Fitting a nanobody to proteasome assembly chaperone 3

How does a binder cover a surface that is both greasy and polar? This site on proteasome assembly chaperone 3, from Diptera, is built mainly of strands, where hydrophobic side chains lie beside threonine hydroxyls and backbone groups. Burying the first kind is generally favorable, while burying the second costs hydrogen bonds to water.

The target sequence is: MYNIRVLKMKDSVLLYIGQDKAESFDEMAVAMPNANNASEVIGTTIIGPPDGSGAQDLAQRLAKKLKKQVYLSLGSSVPNDRIVRPSIEKKIFDDIKNNIECF

The starting binder, a nanobody of 119 residues, is: EVQLVESGGGVVQPGGSLRLSCAASGSTSGAIVSAWYRQAPGKQRELVALILRAGVTMSADSVKGRFTISRVNAKDTVYLQMNSLRPEDTALYYCYMDYMTSSSASNYWGQGTLVTVSS

The predicted pose of the binder on its target:
């Protein structure tokens, strides 16, 4: 079971995705929309190997969707496979769609 | 270009305290993320604590309750208060800062300050 924890800040949001018992600093990325072209985003990896689990790519897609700076923390239990990972990502974007005020 | 200068490392007995400082020079804005990492001999570099521009902090489980990261935005200075030090905290401690603007991202590392915990 994977949980999404959201910390809304003044001009940004922190998302943590992991299992209930696993809160870790395994990977963290940050992304931000380009002020001159909102369809573009800039991202970088803070913790972990660049593109190791796709955290930077996910942070960029989230920043584009939310139109704000996003810090994304992925727990070590979050897989980067072709089956489970897409369902986790779908849940994140569904939660944004259904609860935009919390982001 | 930003340069990070760490200070405050040294030799301390178990149970002691140290305060590390990291001063950023050449920056025009505050870092979006500031952090302390450490690397013990023969081990991989690991995150110790980080602080976001908004003031939110996170710490590794191994140091929770003992280490506190803080920042003075007006001075571009980040601190790590290390209390109840243990021999396993012995490491080279690195300051890290990430500067992201609406058009670019860059990150910087200090050269490290050595902390030795031994009797």
């Amino acid at each position: 079971m994977y949980n999404i924890r959201v910390l809304k800040m003044k001009d940004s949001v922190l998302l943590y995705i992991g299992q209930d018992k696993a809160e870790s600093f395994d990977e963290m990325a940050v992304a931000m929309p380009n002020a001159n072209n909102a369809s573009e985003v800039i991202g970088t990896t803070i913790i972990g190997p660049p593109d190791g689990s796709g955290a930077q790519d996910l942070a960029q897609r989230l920043a584009k969707k939310l139109k704000k700076q996003v810090y994304l923390s992925l727990g070590s239990s979050v897989p980067n496979d072709r089956i489970v990972r897409p369902s986790i990502e779908k849940k994140i974007f569904d939660d944004i769609k259904n609860n935009i005020e919390c982001f | 270009e930003v340069q990070l200068v760490e200070s405050g490392g040294g030799v301390v007995q178990p149970g002691g305290s140290l305060r590390l400082s990291c001063a950023a020079s050449g920056s025009t804005s505050g870092a979006i993320v500031s952090a302390w990492y450490r690397q013990a001999p023969g081990k991989q570099r690991e995150l110790v604590a980080l602080i976001l521009r908004a003031g939110v902090t996170m710490s590794a489980d191994s140091v929770k309750g003992r280490f506190t990261i803080s920042r003075v935005n007006a001075k571009d200075t980040v601190y790590l208060q290390m209390n109840s030090l243990r021999p396993e905290d012995t490491a080279l401690y690195y300051c890290y800062m990430d500067y992201m603007t609406s058009s670019s991202a860059s990150n910087y590392w200090g050269q490290g300050t050595l902390v030795t915990v031994s009797s």

All structures and binding outcomes here are computational estimates, and none has been measured. Numbering runs sequentially along each chain and follows no antibody scheme.

At the start, the binder's first recognition loop, CDR1, meets target V30, I46 and Y71. CDR2 covers target L7, M9, F25 and Y71, while CDR3 lies along the strands carrying target V30 to M32 and I42 to I46. Framework residues add contacts around target F25, I46 and I47. Each step makes one or more replacements in the incumbent, the best binder so far.

Step 1. What do L to V at position 52 and S to L at position 59 do to binding?

Result: They impair predicted binding, and the incumbent stays. In its CDR2, L52 rests against target M9 and Y71, while S59 only grazes target F25. Valine may be too short to fill leucine's place, but the variant has no reliable modelled pose, and either replacement could be responsible.

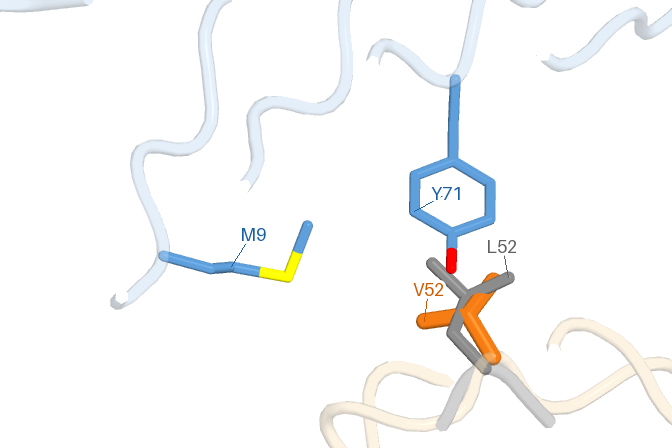
L to V at position 52 near target M9 and Y71, with the old side chain gray, the new one orange and target residues blue. Each close-up shows one of several predicted models, with close polar atoms joined by dashes; the text follows the consensus of the predictions, so the two can differ.

Step 2. Is the binder worse than the incumbent after L to N at position 52, Y to F at position 96 and S to T at position 104?

Result: Yes, it is predicted to bind far worse, and it cannot be placed with confidence. Polar asparagine plausibly suits target M9 and Y71 less than leucine does. The CDR3 replacements may contribute too, since the incumbent's Y96 lies against target I46 and its S104 brushes target I42.

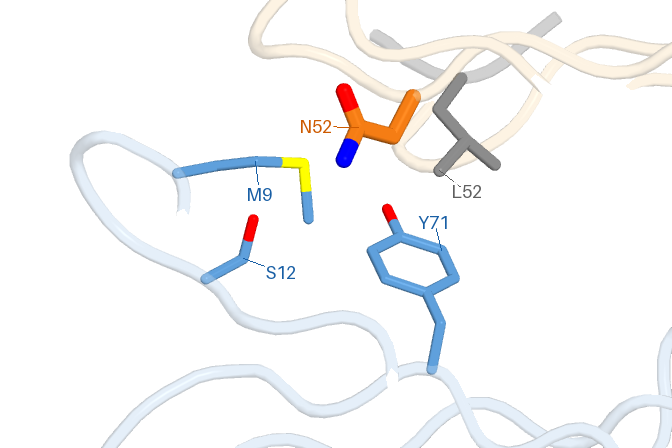
L to N at position 52, with target M9, S12 and Y71.

Step 3. Does L to I at position 50 sacrifice binding strength?

Result: No, predicted strength is preserved, though a tie leaves the incumbent in place. This CDR2 leucine lightly touches target M28 and I47. Isoleucine, similar in size and greasiness, keeps those contacts and adds only faint ones with target F25 and I46.

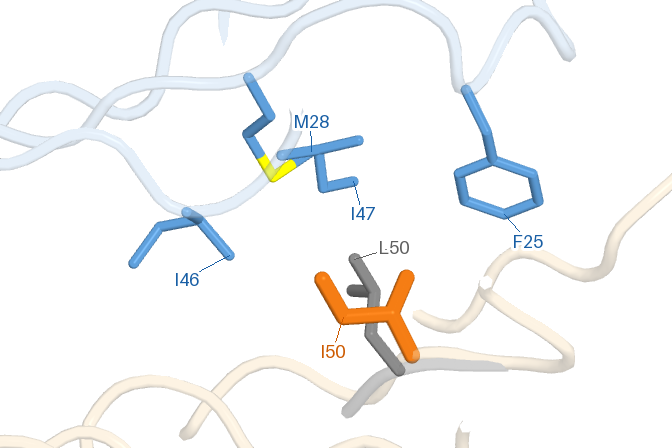
L to I at position 50, with target F25, M28, I46 and I47.

Step 4. How do S to R at position 102 and A to F at position 105 affect binding?

Result: They leave computed binding about unchanged and are not kept. In CDR3, R102 stays against target A35 and adds a hydrogen bond between their backbones. Binder F105 spreads over target V30 to M32 and I42 to T44, but binder M100 loses its packing on target V30, A31 and I42. One hydrophobic side chain seems simply to displace another.

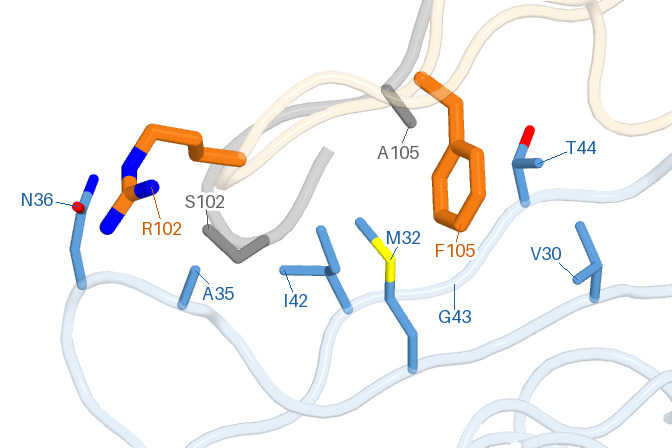
A to F at position 105 and S to R at position 102, with target V30, M32, A35 and I42.

Step 5. Is the binder worse than the incumbent after D to N at position 98?

Result: No, it is predicted to bind better, and N98 is carried forward. Both side chains at this CDR3 position lie against target I46, so the contacts alone do not explain the gain. Asparagine keeps roughly the shape of aspartate without its charge, which probably makes it cheaper to bury beside a hydrophobic residue.

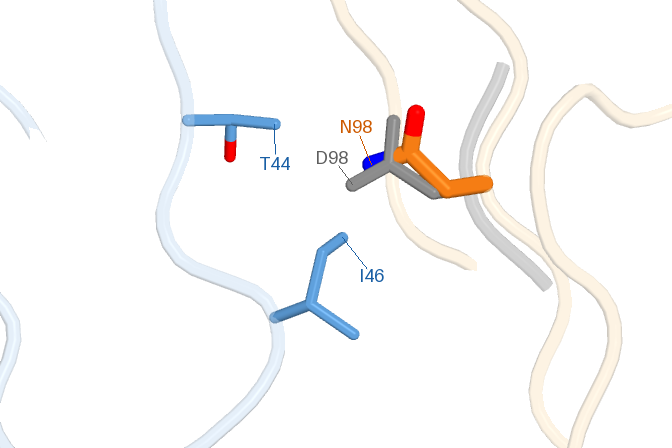
D to N at position 98, with target T44 and I46.

Step 6. Do V to T at position 56, N to D at position 98 and S to D at position 103 sacrifice binding strength?

Result: Yes, a great deal of predicted strength is lost, and no dependable pose emerges. Restoring D98 undoes the previous gain. The others put a hydroxyl where CDR2 meets target L7 and another negative charge where CDR3 skims target I42, possibly adding to the cost of shedding water.

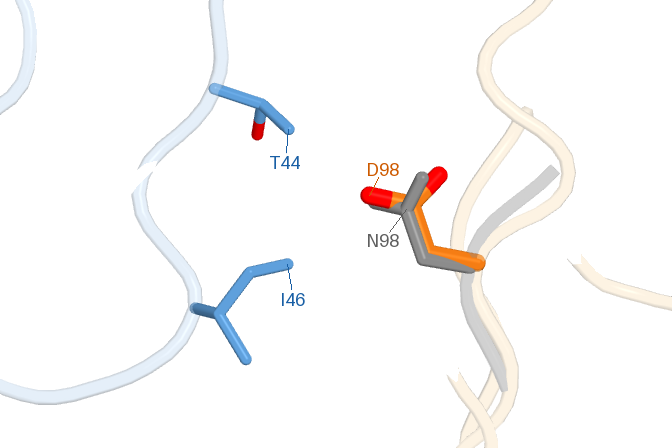
N to D at position 98, laid onto the earlier design's pose, with target T44 and I46.

Step 7. What do V to A at position 33, S to Y at position 104 and N to K at position 107 do to binding?

Result: They enhance predicted binding, and all three enter the incumbent. In CDR3, N107 has no steady partner, whereas K107 hydrogen bonds to both the backbone and side chain of target T45. Position 104 still only brushes target I42. In CDR1, the smaller A33 keeps target I46 but lets go of target Y71.

The surroundings shift as well. Binder L50 and M58 settle onto target M28, and binder Y96 takes over from framework Y37 in bonding to the backbone of target I46. Binder N98 and M100 lose their packing on target I46 and T44, respectively. The lysine's bonds are a plausible source of the gain, but no replacement is isolated.

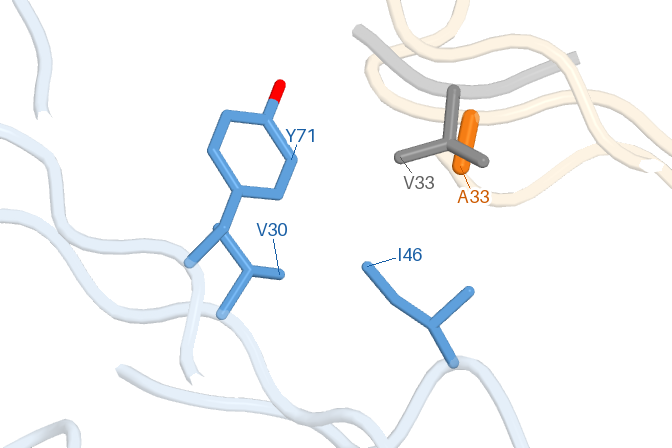
V to A at position 33, with target V30, I46 and Y71.

Step 8. Does the binder fall behind the incumbent after A to G at position 54 and T to R at position 101?

Result: No, it is expected to bind about the same, and the incumbent stays. Before and after, position 54 in CDR2 only grazes target M9, as position 101 in CDR3 does target I42. Binder M100 and S102 lose packing on target A31 and N34, respectively, at no evident net cost.

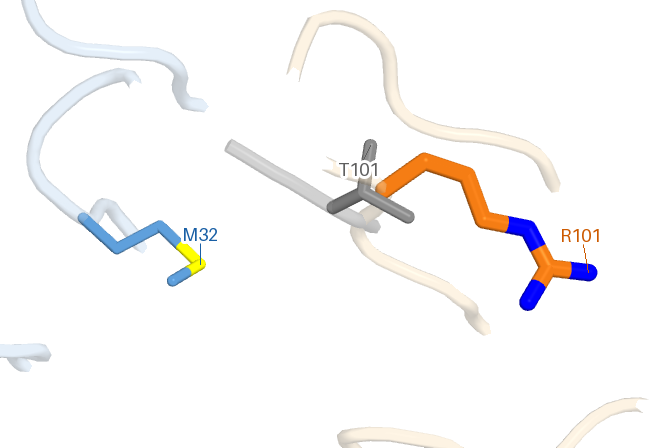
T to R at position 101, with target M32.

Step 9. Do L to K at position 50 and S to N at position 59 cost binding strength?

Result: Yes, computed strength falls sharply, leaving no trustworthy pose. The incumbent's L50 sits against target M28 and I47, which offer nothing to offset a buried charge. That makes lysine the likelier cause, since binder S59 hardly reaches target F25, though the two replacements are not separated.

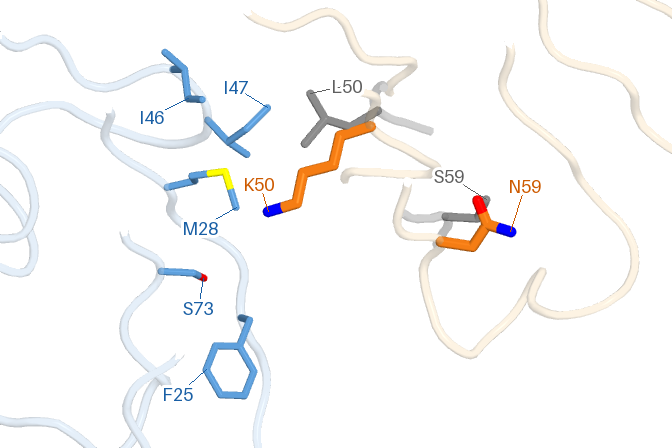
L to K at position 50 and S to N at position 59, with target F25, M28 and I47.

Step 10. What happens to binding with L to N at position 52, A to F at position 54 and V to A at position 56?

Result: Predicted binding is severely impaired, and the new contacts are uncertain. In the incumbent's CDR2, L52 leans on target Y71, while A54 and V56 skim the target patch of L7, M9 and L14. Both variants carrying N52 fare very badly, which suggests a need for nonpolar contact there, although each includes other replacements.

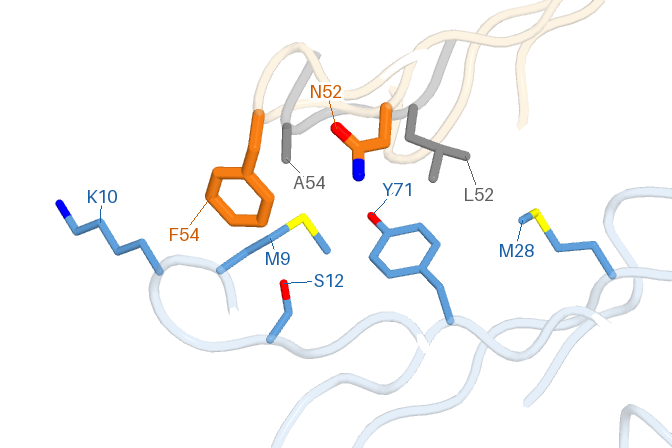
A to F at position 54 and L to N at position 52, with target M9, M28 and Y71.

Step 11. Is the binder worse than the incumbent after A to S at position 105 and K to N at position 107?

Result: Yes, it is predicted to bind worse. Binder S105 keeps alanine's contact with target T44, but the shorter N107 loses lysine's hydrogen bonds to target T45. Binder Y96 and N98 also lose their bonds to that strand's backbone, and binder A33 comes off target I46. Together with step 7, this suggests that K107 helps hold CDR3 along the strand.

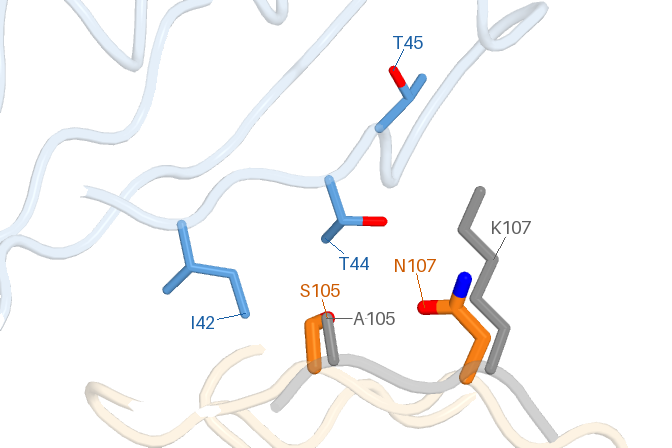
K to N at position 107 and A to S at position 105, with target I42, T44 and T45.

Step 12. Does V to P at position 56 sacrifice binding strength?

Result: No, modelled strength is preserved, and the incumbent keeps valine. Proline's ring presses against target L7, M9 and L14, which valine only brushes. Closer contact at this part of CDR2 brings no clear benefit.

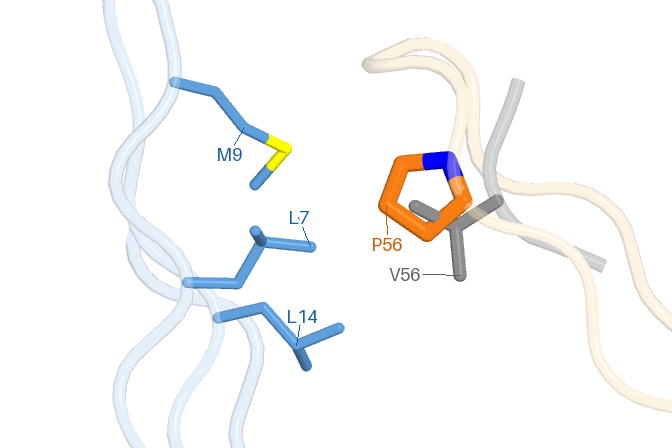
V to P at position 56, with target L7, M9 and L14.

Step 13. What do R to N at position 53, S to Y at position 59 and T to S at position 101 do to binding?

Result: They leave predicted binding essentially unchanged, and none is kept. Old and new residues make the same glancing contacts: position 53 with target Y71, 59 with target F25, and 101 with target M32 and I42. Such peripheral positions appear to tolerate varied chemistry.

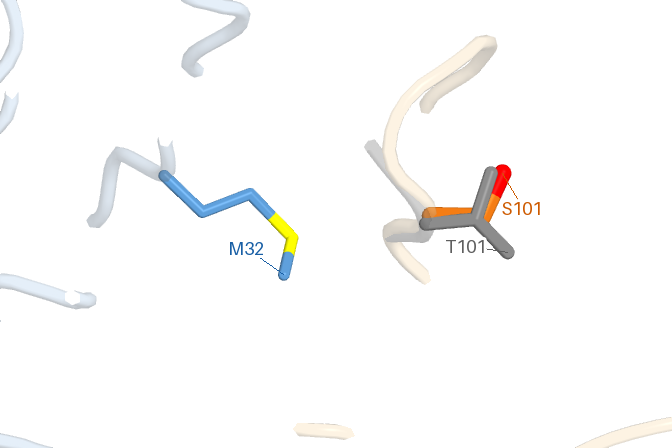
T to S at position 101, with target M32.

Step 14. Is the binder weaker than the incumbent after A to P at position 31 and N to H at position 98?

Result: No, its computed binding is about the same, so the incumbent stands. Position 31 in CDR1 makes no lasting contact either way. Binder N98 bonds to the backbone of target T45, whereas H98 bonds to target T44 and lies against target T44 and I46. Binder M100 gains packing on target T44, but binder K107 loses its bond to the target T45 side chain, so gains and losses may cancel.

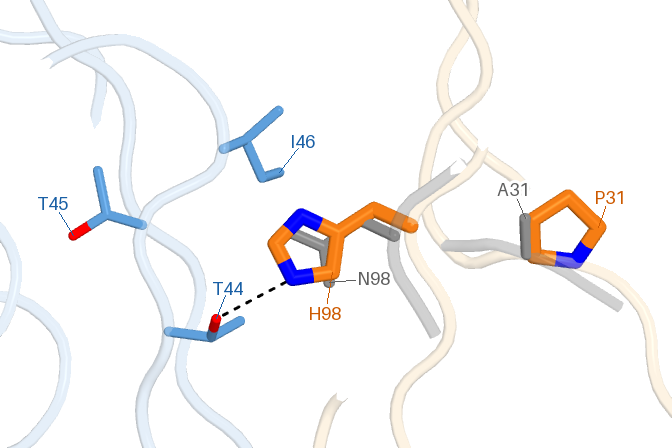
N to H at position 98 and A to P at position 31, with target T44, T45 and I46.

Step 15. Do L to Y at position 50 and A to L at position 105 give up binding strength?

Result: Yes, predicted strength drops. Binder Y50 keeps target M28 and I47 and adds a hydrogen bond to target Y16, while binder L105 stays on target T44. Other contacts form nearby, but binder L47 and M58 lose their packing on target F25, and binder I32 loses its backbone bond to target Y71. The added bulk may push the binder out of its earlier fit.

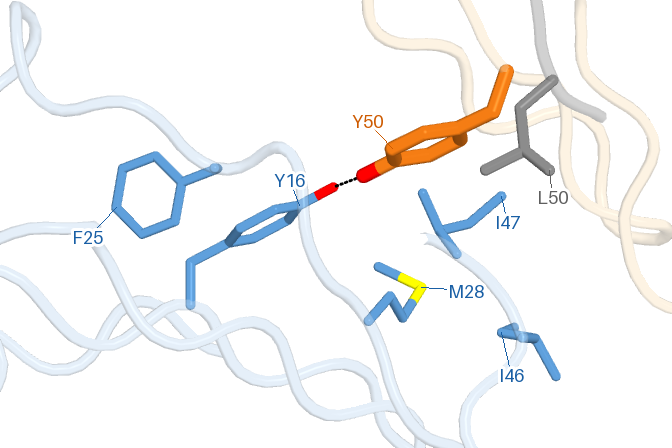
L to Y at position 50, with target Y16, F25, M28 and I47.

Step 16. How do I to V at position 32 and M to L at position 100 affect binding?

Result: They enhance modelled binding, and both join the incumbent. In CDR1, V32 keeps the backbone hydrogen bond to target Y71 and rests against that residue, whereas I32 rests against target V30. In CDR3, L100 covers the same target residues as methionine: V30, A31, M32, I42 and G43. Less flexible leucine may lose less freedom on binding, but this step cannot divide the credit.

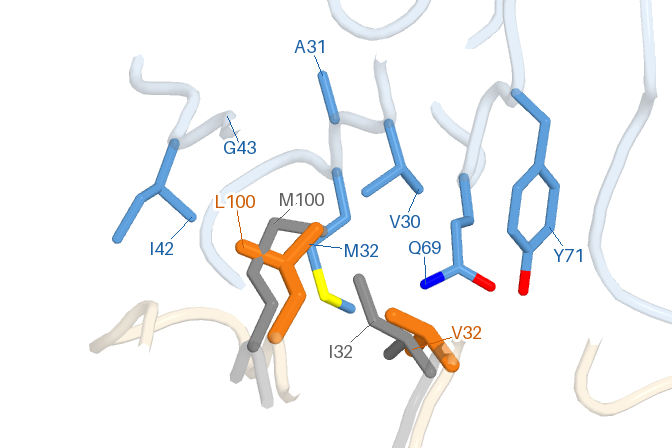
M to L at position 100 and I to V at position 32, with target V30, M32, I42 and Y71.

Step 17. Is the binder worse than the incumbent after L to W at position 52, A to W at position 54 and A to S at position 105?

Result: Yes, it is expected to bind worse. Binder W52 reaches beyond target Y71 to M28, V30 and I46, and binder W54 keeps target M9 while bonding to target Y71. Yet the hydrogen bonds from binder V32 and Y96 disappear, framework L47 leaves target F25, and position 105 loosens from target T44. As in step 15, large rings seem to gain contacts at the expense of more useful ones.

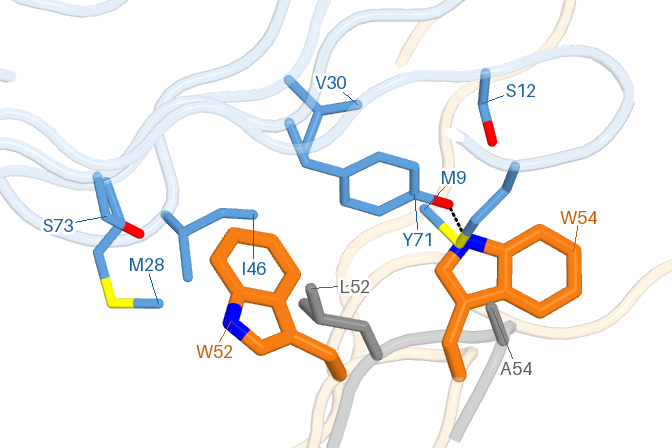
L to W at position 52 and A to W at position 54, with target M9, M28, V30, I46 and Y71.

Step 18. Do S to G at position 59 and L to A at position 100 sacrifice binding strength?

Result: Yes, predicted strength is sacrificed. Alanine scarcely reaches the target patch around V30 and M32 that leucine covers. Binder V32 also loses its packing on target Y71, and binder K107 its bond to the target T45 side chain. Position 59 remains marginal, so the missing leucine is the likelier cause.

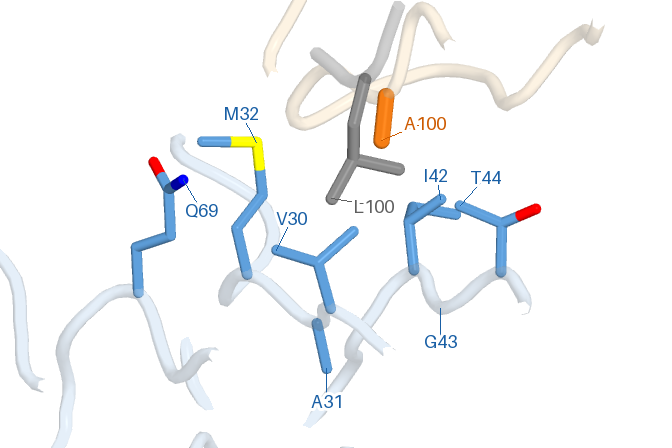
L to A at position 100, with target V30, A31, M32, I42 and G43.

Step 19. What do S to F at position 29 and L to M at position 100 do to binding?

Result: They impair computed binding and are dropped. Position 29 in CDR1 has no steady target contact in either form, and methionine meets the same target residues as leucine, so the contacts do not explain the loss. It fits a preference for L100, as step 16 does, although an indirect effect of binder F29 remains possible.

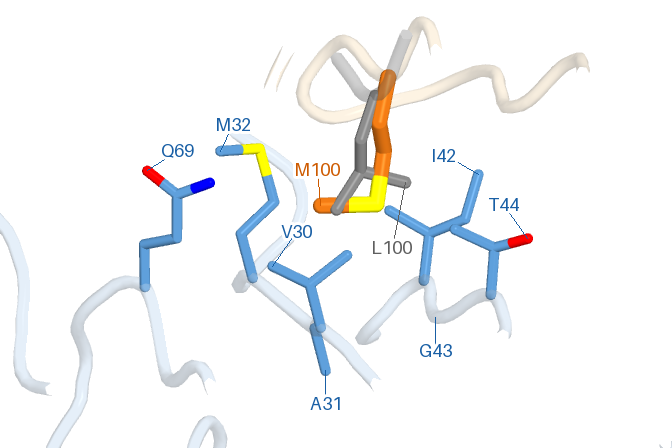
L to M at position 100, with target V30, A31, M32, I42 and G43.

The best design overall is the incumbent from step 16: EVQLVESGGGVVQPGGSLRLSCAASGSTSGAVASAWYRQAPGKQRELVALILRAGVTMSADSVKGRFTISRVNAKDTVYLQMNSLRPEDTALYYCYMNYLTSSYASKYWGQGTLVTVSS

It carries V32, A33, N98, L100, Y104 and K107, collected in steps 5, 7 and 16. It is predicted to bind far better than the starting design, with moderate confidence in the modelled interface.

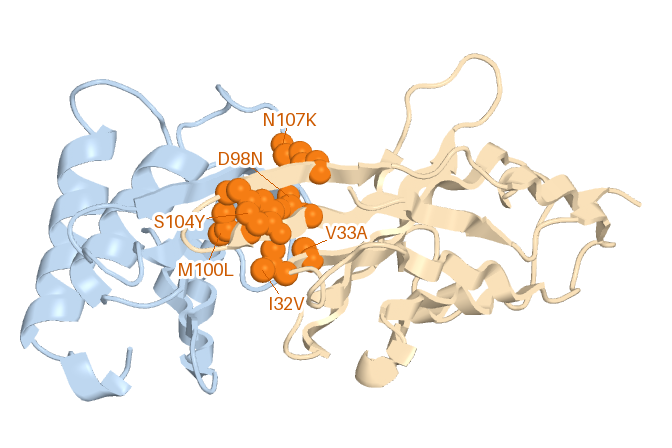
The whole final complex, with the target pale blue, the binder pale orange and side chains that differ from the start as orange spheres.

Against this target, the predictions favor medium-sized hydrophobic side chains beside a row of hydrogen bonds. In CDR3, they favor leucine at 100 over the target patch around V30, M32 and I42, and a neutral polar residue at 98, where asparagine outdoes aspartate and histidine appears tolerated. Binder Y96, N98 and K107 supply the hydrogen bonds to target T45 and I46, with lysine's reach apparently useful.

Elsewhere, the favored design has compact V32 and A33 against target Y71 and I46, and aliphatic side chains at 50 and 52 against target M28 and Y71. Binder L47, M58 and A60 cover target F25, while positions 53, 59 and 101 seem to contribute little.

The predictions argue against negative charge at 98, lysine at 50, asparagine at 52, large aromatic rings at 50 or 52, and a very small side chain at 100. Only the first of these rests on a replacement tested alone. Throughout, extra contacts bring no assured predicted gain, especially when they displace existing packing or hydrogen bonds.